# Substitutions in a minibinder against a Methylobacterium DUF6894 domain-containing protein

Target sequence: MPRYYFDVQNGDMVCDDRGTECPDLNGVKRHMKELIASLIWNTIQSHRDQLVCRILVRDQNGNVIYMSAVSYNGAWVDFSTRAA

Starting binder sequence: DLIVRGRFFVITITRQFQGKPAKTVNKVIIEPDKNGKPDKVTIIKQKPGDPAADLETISWKEFMDLFD

A model of the two together, with the target as the first chain:
């Protein structure tokens, strides 16, 4: 099963030395979603208002095949809604 | 109308996979379960010039599935 490496850059680069086995590109996208969710949740849990990072996916040859840039910002607001 | 008070988040994800980049921007309220983990996401949709927002509540998993 192919192995992919998910490097996270948020100022400093944190290289993924372990990697994750993914059967295909849909598996890569699924793991990317889990990683993004974890990053956002860790930011919320730390009471931070901002996350800006880039995730690079490398294959076993070191080629970057996929990238995501993530921005998360919190704010306090009041708003009204129309209930249906 | 319903008045909602809360803290919301703007989440922007830009993706590129050997093709056209895709960008998703969502204004949401995230509610935890009893264990403090994300459970429900209420998506806030506001049109310019309309002070009222349309709300849609989905699970955290369904929300993350929107970020293909």
């Amino acid at each position: 099963m192919p192995r992919y490496y998910f490097d996270v850059q948020n100022g400093d680069m944190v290289c993924d030395d372990r990697g994750t086995e993914c059967p295909d590109l849909n598996g890569v996208k699924r793991h990317m979603k889990e990683l993004i969710a974890s990053l956002i949740w860790n930011t919320i849990q730390s009471h931070r208002d901002q996350l800006v990072c880039r995730i690079l996916v490398r294959d076993q040859n070191g080629n970057v095949i996929y990238m995501s840039a993530v921005s998360y910002n919190g704010a306090w607001v009041d708003f009204s809604t129309r209930a249906a | 109308d319903l008045i909602v008070r809360g803290r919301f988040f703007v989440i922007t994800i830009t993706r590129q996979f050997q093709g056209k980049p895709a960008k998703t921007v969502n204004k949401v309220i995230i509610e935890p379960d009893k264990n403090g983990k994300p459970d429900k996401v209420t998506i806030i949709k506001q049109k310019p010039g309309d002070p009222a927002a349309d709300l849609e509540t989905i699970s955290w998993k369904e929300f993350m599935d929107l970020f293909d």

Every complex described here is a computed model, and every outcome is a prediction rather than a measurement.

## Phe8Tyr/Lys45Val

What does Phe8Tyr/Lys45Val, in the binder's first and third strands, do to the starting design?

Result: The mutant ranks better and becomes the template, the best design so far, on which further substitutions are made. The first strand's pairing with the target shifts by two residues: position 8 trades its backbone hydrogen bond to target Ala75 for one to Val77, and its ring meets target Phe79. Position 45 has no steady contact before or after, but neither substitution can be credited alone.

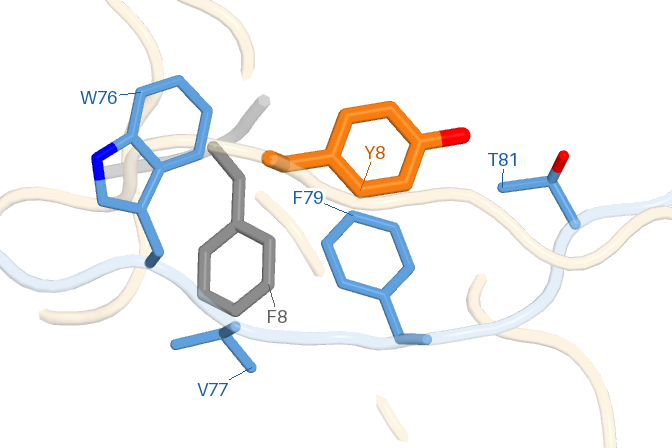
Phe8Tyr by target Val77 and Phe79, with the old binder overlaid on the new pose (old side chain gray, new orange, target residues blue). Dashes in these pictures mark polar contacts in a single prediction; the text follows the consensus of the predictions, so the two can differ.

## Phe9Arg

How does Phe9Arg, which puts a charge in the first strand, fare?

Result: It ranks about the same, so the template stays. Arginine keeps the ring's contacts with target Gly74, Ala75 and Trp76 and adds a salt bridge to target Asp49. The cost of drawing charges out of water may offset that attraction.

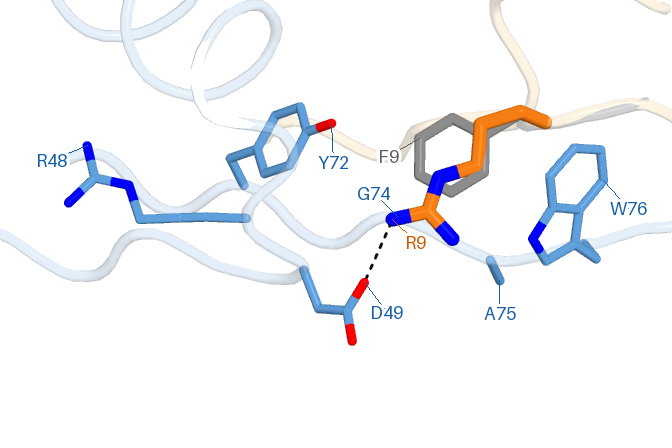
Phe9Arg near target Asp49 and Trp76.

## Leu2Ser

What follows from Leu2Ser, at the start of the first strand?

Result: The substitution is expected to hurt and is dropped. Binder Leu2 makes a backbone hydrogen bond with target Ala83, whereas the mutant cannot be placed reliably on the target. Serine could make the same bond, so the contacts do not explain this.

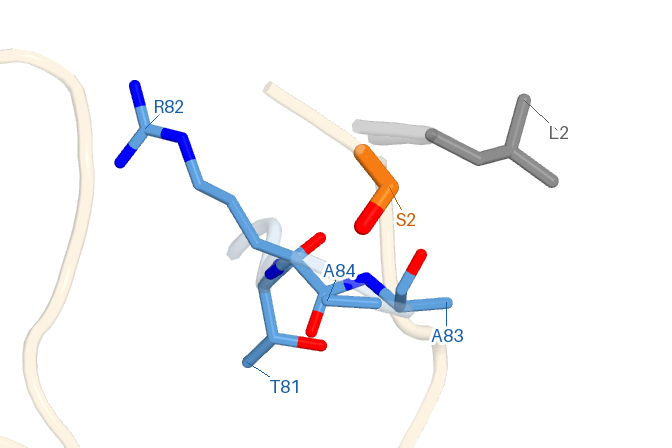
Leu2Ser overlaid on the template's pose, near target Arg82 and Ala83.

## Leu2Phe/Val4Tyr

How does this end of the strand respond to the aromatic pair Leu2Phe/Val4Tyr?

Result: This mutant ranks worse and is set aside. The backbone partners of binder positions 2 and 4 slip from target Ala83 and Thr81 back to Thr81 and Phe79, as in the starting design. The rings may favor that earlier alignment, with binder Tyr4 lying against target Phe79.

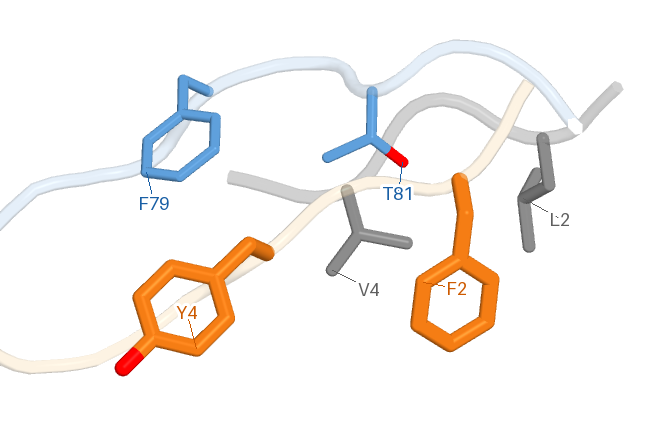
Leu2Phe/Val4Tyr by target Phe79 and Thr81, with the old binder overlaid on the new pose.

## Arg7Leu/Phe17Lys

What happens when Arg7Leu/Phe17Lys moves a positive charge along the first strand?

Result: The pair is expected to hurt and is not kept. In the template, Arg7 rests on target Trp76 and forms a salt bridge with Asp78, while binder Phe17 meets target Met32, Ile36, Tyr66 and Ser68. The mutant has no dependable binding geometry, and losing either set of contacts could be responsible.

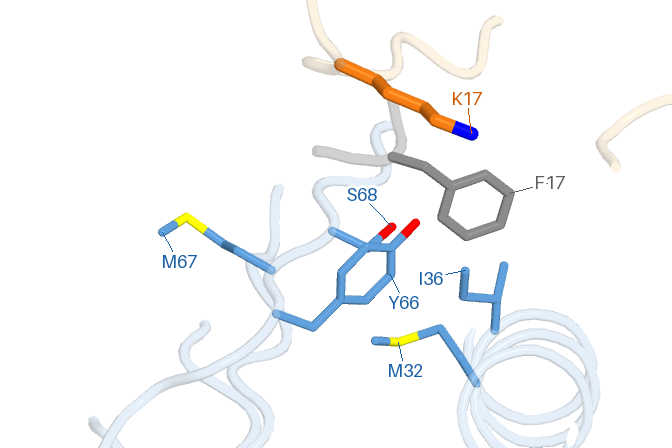
Phe17Lys overlaid on the template's pose, near target Met32, Ile36 and Tyr66.

## Ile3Asn/Thr14Ile/Ala52Ser

Where does Ile3Asn/Thr14Ile/Ala52Ser, spanning the first strand and a loop, leave the design?

Result: It ranks worse, and the template stands. Beforehand, binder Ile3 only grazes the target, Thr14 pairs through its backbone with target Ser71, and binder Ala52 sits against target Thr81 and Arg82. The mutant's placement is uncertain, and the three effects cannot be separated.

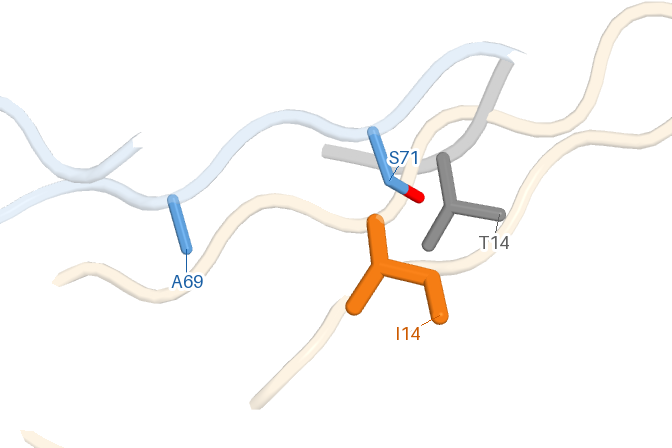
Thr14Ile overlaid on the template's pose, beside target Ala69 and Ser71.

## Ala52Asn

What does Ala52Asn do as the only change in that loop?

Result: Asparagine is expected to hurt, so alanine stays. The template's methyl group fits against target Thr81 and Arg82, but the mutant yields no trustworthy complex. A larger, polar side chain may be hard to accommodate there.

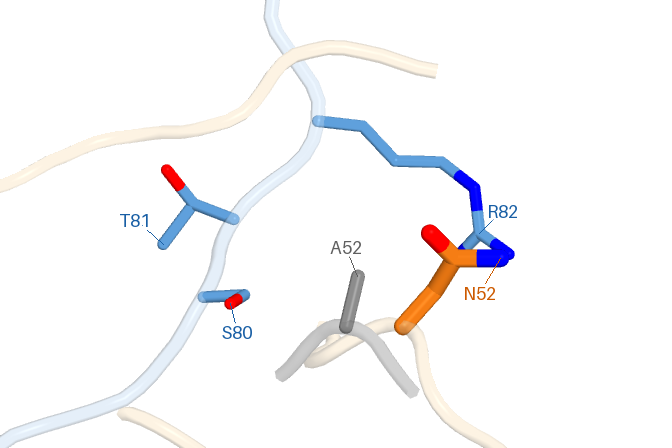
Ala52Asn overlaid on the template's pose, by target Thr81 and Arg82.

## Phe9Arg/Lys37Asn/Met64Leu

How does Phe9Arg/Lys37Asn/Met64Leu, altering a strand, a loop and the helix, compare?

Result: The ranking is essentially unchanged, as is the template. Binder Arg9 again forms a salt bridge with target Asp49 and also hydrogen-bonds to the backbone of target Arg48. Position 37 still only brushes target Trp41, and leucine keeps methionine's contact with target Ala37.

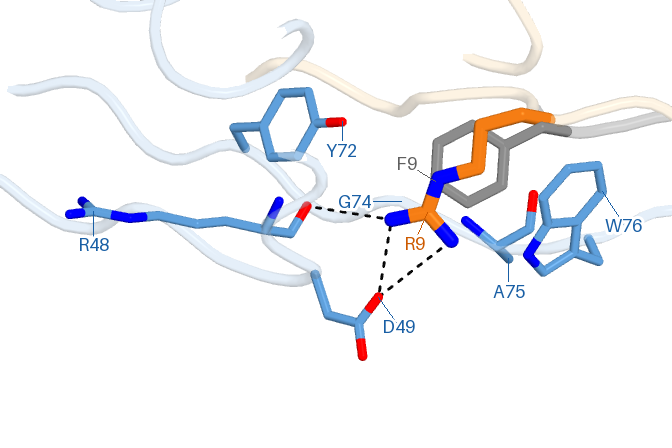
Phe9Arg near target Arg48, Asp49 and Trp76.

## Arg15Val

What comes of Arg15Val, toward the far end of the first strand?

Result: The mutant ranks far better and becomes the template. Arginine only skims target Ala69 and Val70, whereas valine settles against Ile36 on the target's helix. Valine is nonpolar and β-branched, a shape that favors strands, so it probably suits both its partner and its backbone. The gain comes despite losing binder Gln16's hydrogen bond to target Ser68 and binder Phe17's contact with target Tyr66.

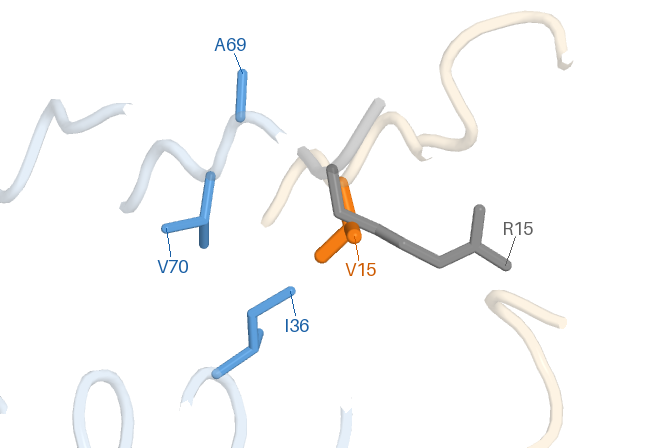
Arg15Val among target Ile36, Ala69 and Val70.

## Trp60Arg

What is the effect of Trp60Arg in the binder's helix?

Result: It is expected to hurt greatly and is discarded. Tryptophan lies against target Ala37, while the arginine mutant finds no convincing position on the target. A flexible, charged side chain is probably a poor replacement for a broad ring over this nonpolar surface.

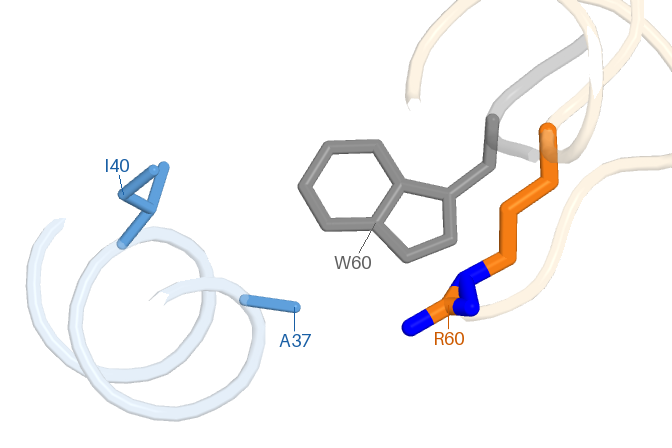
Trp60Arg overlaid on the template's pose, near target Ala37 and Ile40.

## Ile30Tyr/Pro38Val/Leu55Tyr

How does the design take Ile30Tyr/Pro38Val/Leu55Tyr, in its second strand, a loop and its fourth strand?

Result: The mutant ranks far worse and goes no further. Template Ile30 contacts target Trp41 and Ile44, binder Pro38 also meets that tryptophan, and binder Leu55 touches target Thr81. No reliable complex emerges afterward. Crowding by the tyrosines and loss of the proline are both plausible causes.

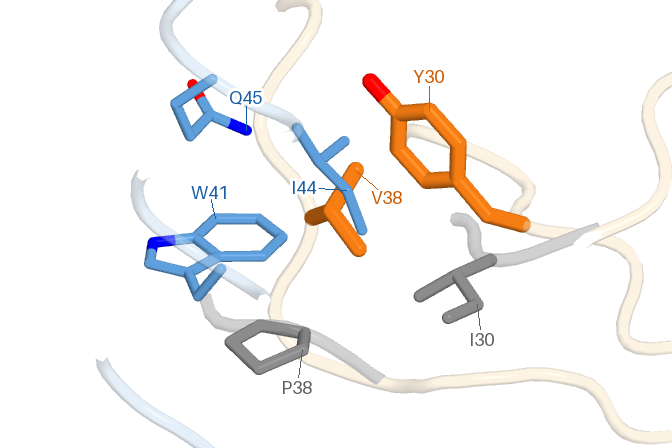
Ile30Tyr/Pro38Val by target Trp41, Ile44 and Gln45.

## Phe17Met

What changes when Phe17Met swaps a first-strand ring for a flexible nonpolar chain?

Result: It is expected neither to help nor to hurt, and phenylalanine stays. Methionine keeps the contact with target Met32 and exchanges target Ile36 and Ser68 for Tyr66. The site apparently does not require an aromatic ring.

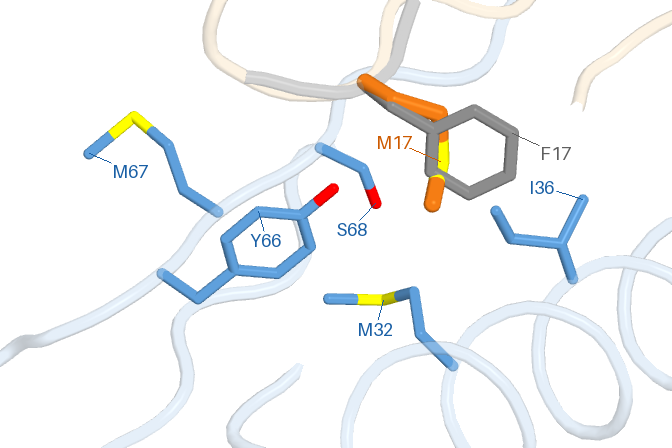
Phe17Met near target Met32, Ile36 and Tyr66.

## Trp60Ala

What if Trp60Ala trims this helix side chain to a methyl group?

Result: The design ranks far worse, so tryptophan remains. Alanine loses the contact with target Ala37 and finds no other steady partner. Because a small neutral residue and a long charged one both rank far worse, the large ring itself probably matters.

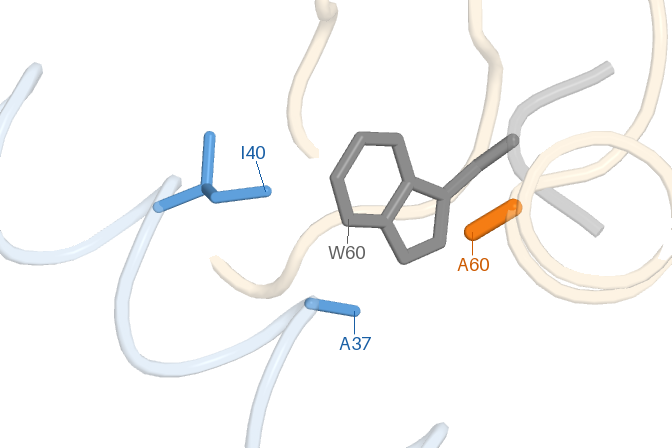
Trp60Ala near target Ala37 and Ile40.

## Arg5His/Val15Ile

How do the first-strand substitutions Arg5His/Val15Ile play out?

Result: The mutant ranks level with the template and is not adopted. Position 5 trades a salt bridge with target Asp78 for a hydrogen bond to Ser80. Binder Ile15 touches target Ile36 as valine does, suggesting that either branched side chain serves.

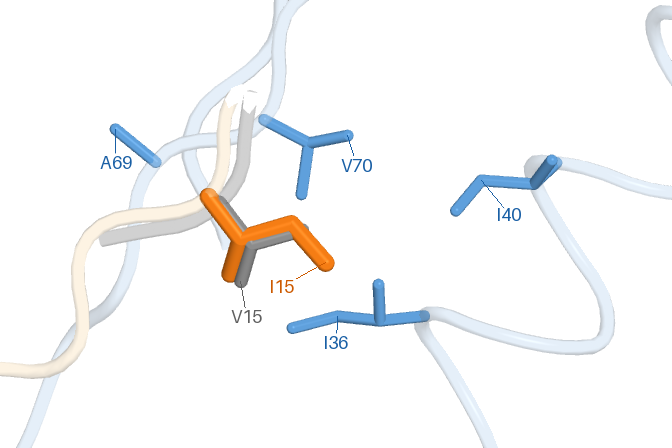
Val15Ile beside target Ile36 and Ile40.

## Ile30Val

What does removing one carbon from the second strand with Ile30Val do?

Result: It is expected to help, and this mutant is the new template. Valine keeps the contacts with target Trp41 and Ile44, while binder Trp60 now reaches target Ile40 and Trp41. The smaller side chain may let that ring sit closer to the target's helix.

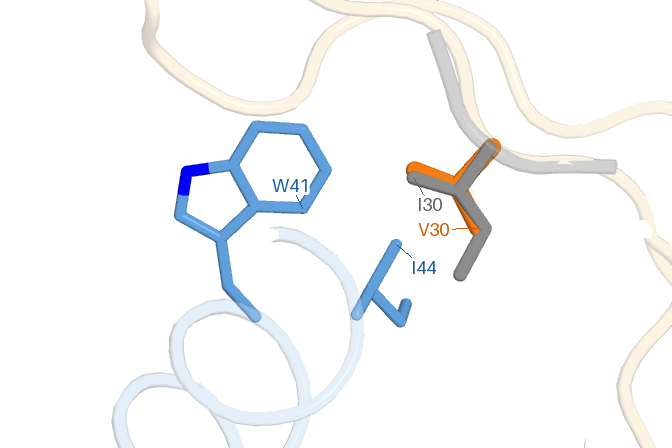
Ile30Val beside target Trp41 and Ile44.

## Leu2Glu/Phe9Arg/Lys27Leu

Where does Leu2Glu/Phe9Arg/Lys27Leu, across the first two strands, rank?

Result: It ranks better, and all three substitutions enter the template. Binder Glu2 keeps the backbone bond to target Ala83, and binder Arg9 adds its salt bridge to target Asp49. Elsewhere, binder Leu55 gains contact with target Phe79, and binder Arg5 loses its salt bridge. Position 27 has no lasting target contact either way. Since Phe9Arg alone makes little difference on an earlier template, the contacts offer no clear cause.

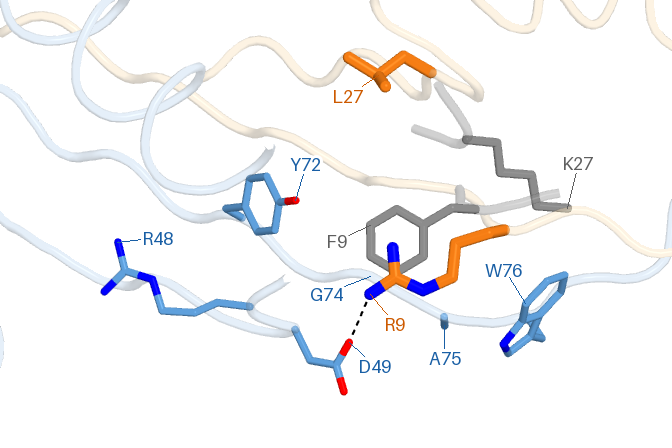
Phe9Arg/Lys27Leu, with target Asp49 and Trp76.

## Pro38Leu

What does the single loop substitution Pro38Leu bring?

Result: It is expected to hurt badly, and proline is retained. Leucine still touches target Trp41, but binder Trp60 loses its contact with that residue. Proline's compact, rigid ring may shape the loop so that both binder residues can reach it.

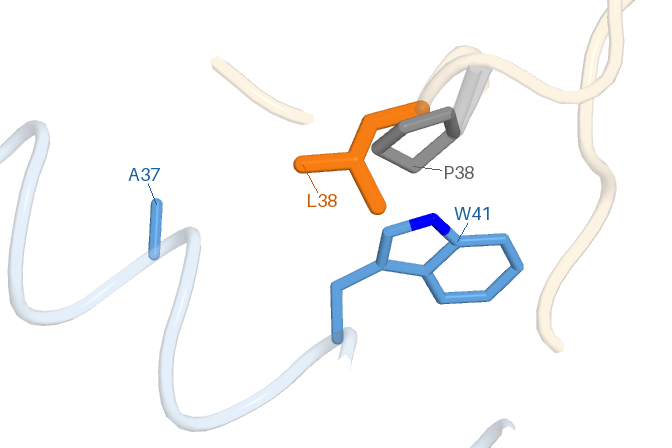
Pro38Leu near target Ala37 and Trp41.

## Ala52Glu

How does Ala52Glu, placing a negative charge near target Arg82, turn out?

Result: The mutant ranks worse and is left behind. Glutamate forms a salt bridge with target Arg82, but binder positions 52 and 55 both lose contact with target Thr81, and binder Trp60 loses target Ile40. As with asparagine, the extra bulk may disturb a close fit.

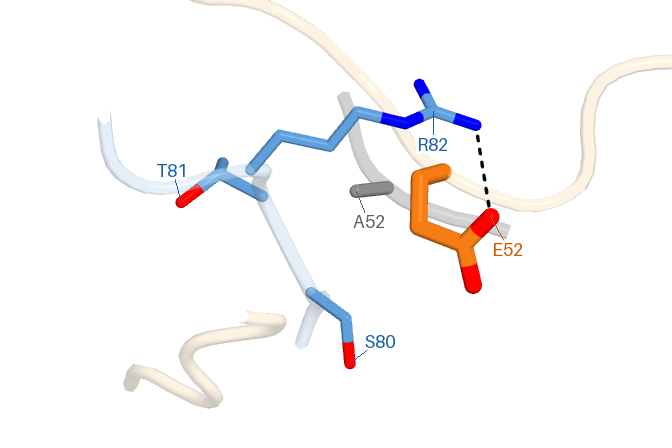
Ala52Glu beside target Thr81 and Arg82.

## Glu2Leu

What happens when Glu2Leu restores the binder's original residue?

Result: The ranking holds about steady, and the template keeps glutamate. Both residues make the backbone bond to target Ala83. Leu2Glu therefore seems unnecessary for the earlier triple mutant's gain, which points to Lys27Leu, Phe9Arg in that setting, or both.

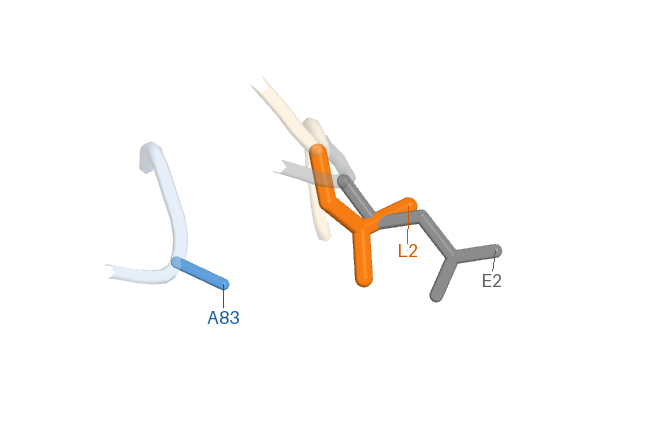
Glu2Leu beside target Ala83.

## What the predictions favor

The best design overall carries Leu2Glu/Phe8Tyr/Phe9Arg/Arg15Val/Lys27Leu/Ile30Val/Lys45Val. It ranks far better than the start, and its interface is modelled with confidence.

Final binder sequence: DEIVRGRYRVITITVQFQGKPAKTVNLVIVEPDKNGKPDKVTIIVQKPGDPAADLETISWKEFMDLFD

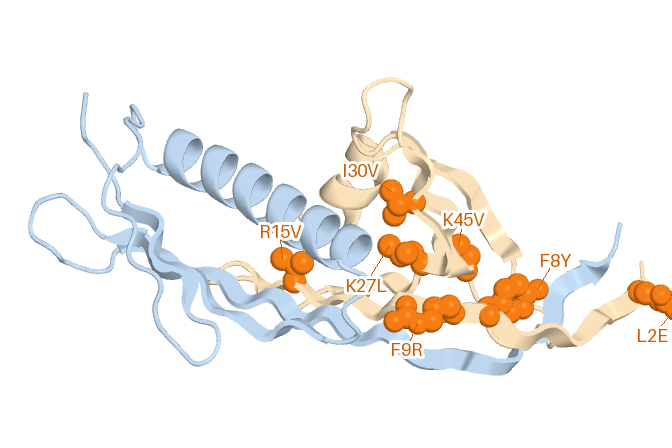
The final complex, with the target pale blue, the binder pale orange and side chains that differ from the start as orange spheres.

The predictions favor a long binder strand whose backbone pairs with the target from Met67 to Ala83, aligned so that binder Tyr8 bonds to target Val77 and lies against Phe79. Binder position 15 calls for a branched nonpolar residue, valine or probably isoleucine, against target Ile36. Position 17 accepts phenylalanine or methionine against target Met32.

Over the target's helix, they favor a large ring with compact neighbors: binder Trp60 covers target Ala37, Ile40 and Trp41, while binder Val30 and Pro38 also meet that target tryptophan. Beside target Thr81 and Arg82, a small alanine is preferred at binder position 52.

The predictions argue against replacing binder Trp60 or Pro38, putting larger polar residues at 52, and using serine at 2 or aromatic rings at both 2 and 4. An added salt bridge is not enough by itself: the one to target Asp49 leaves the ranking level, and the one to target Arg82 comes with lost contacts and a worse rank.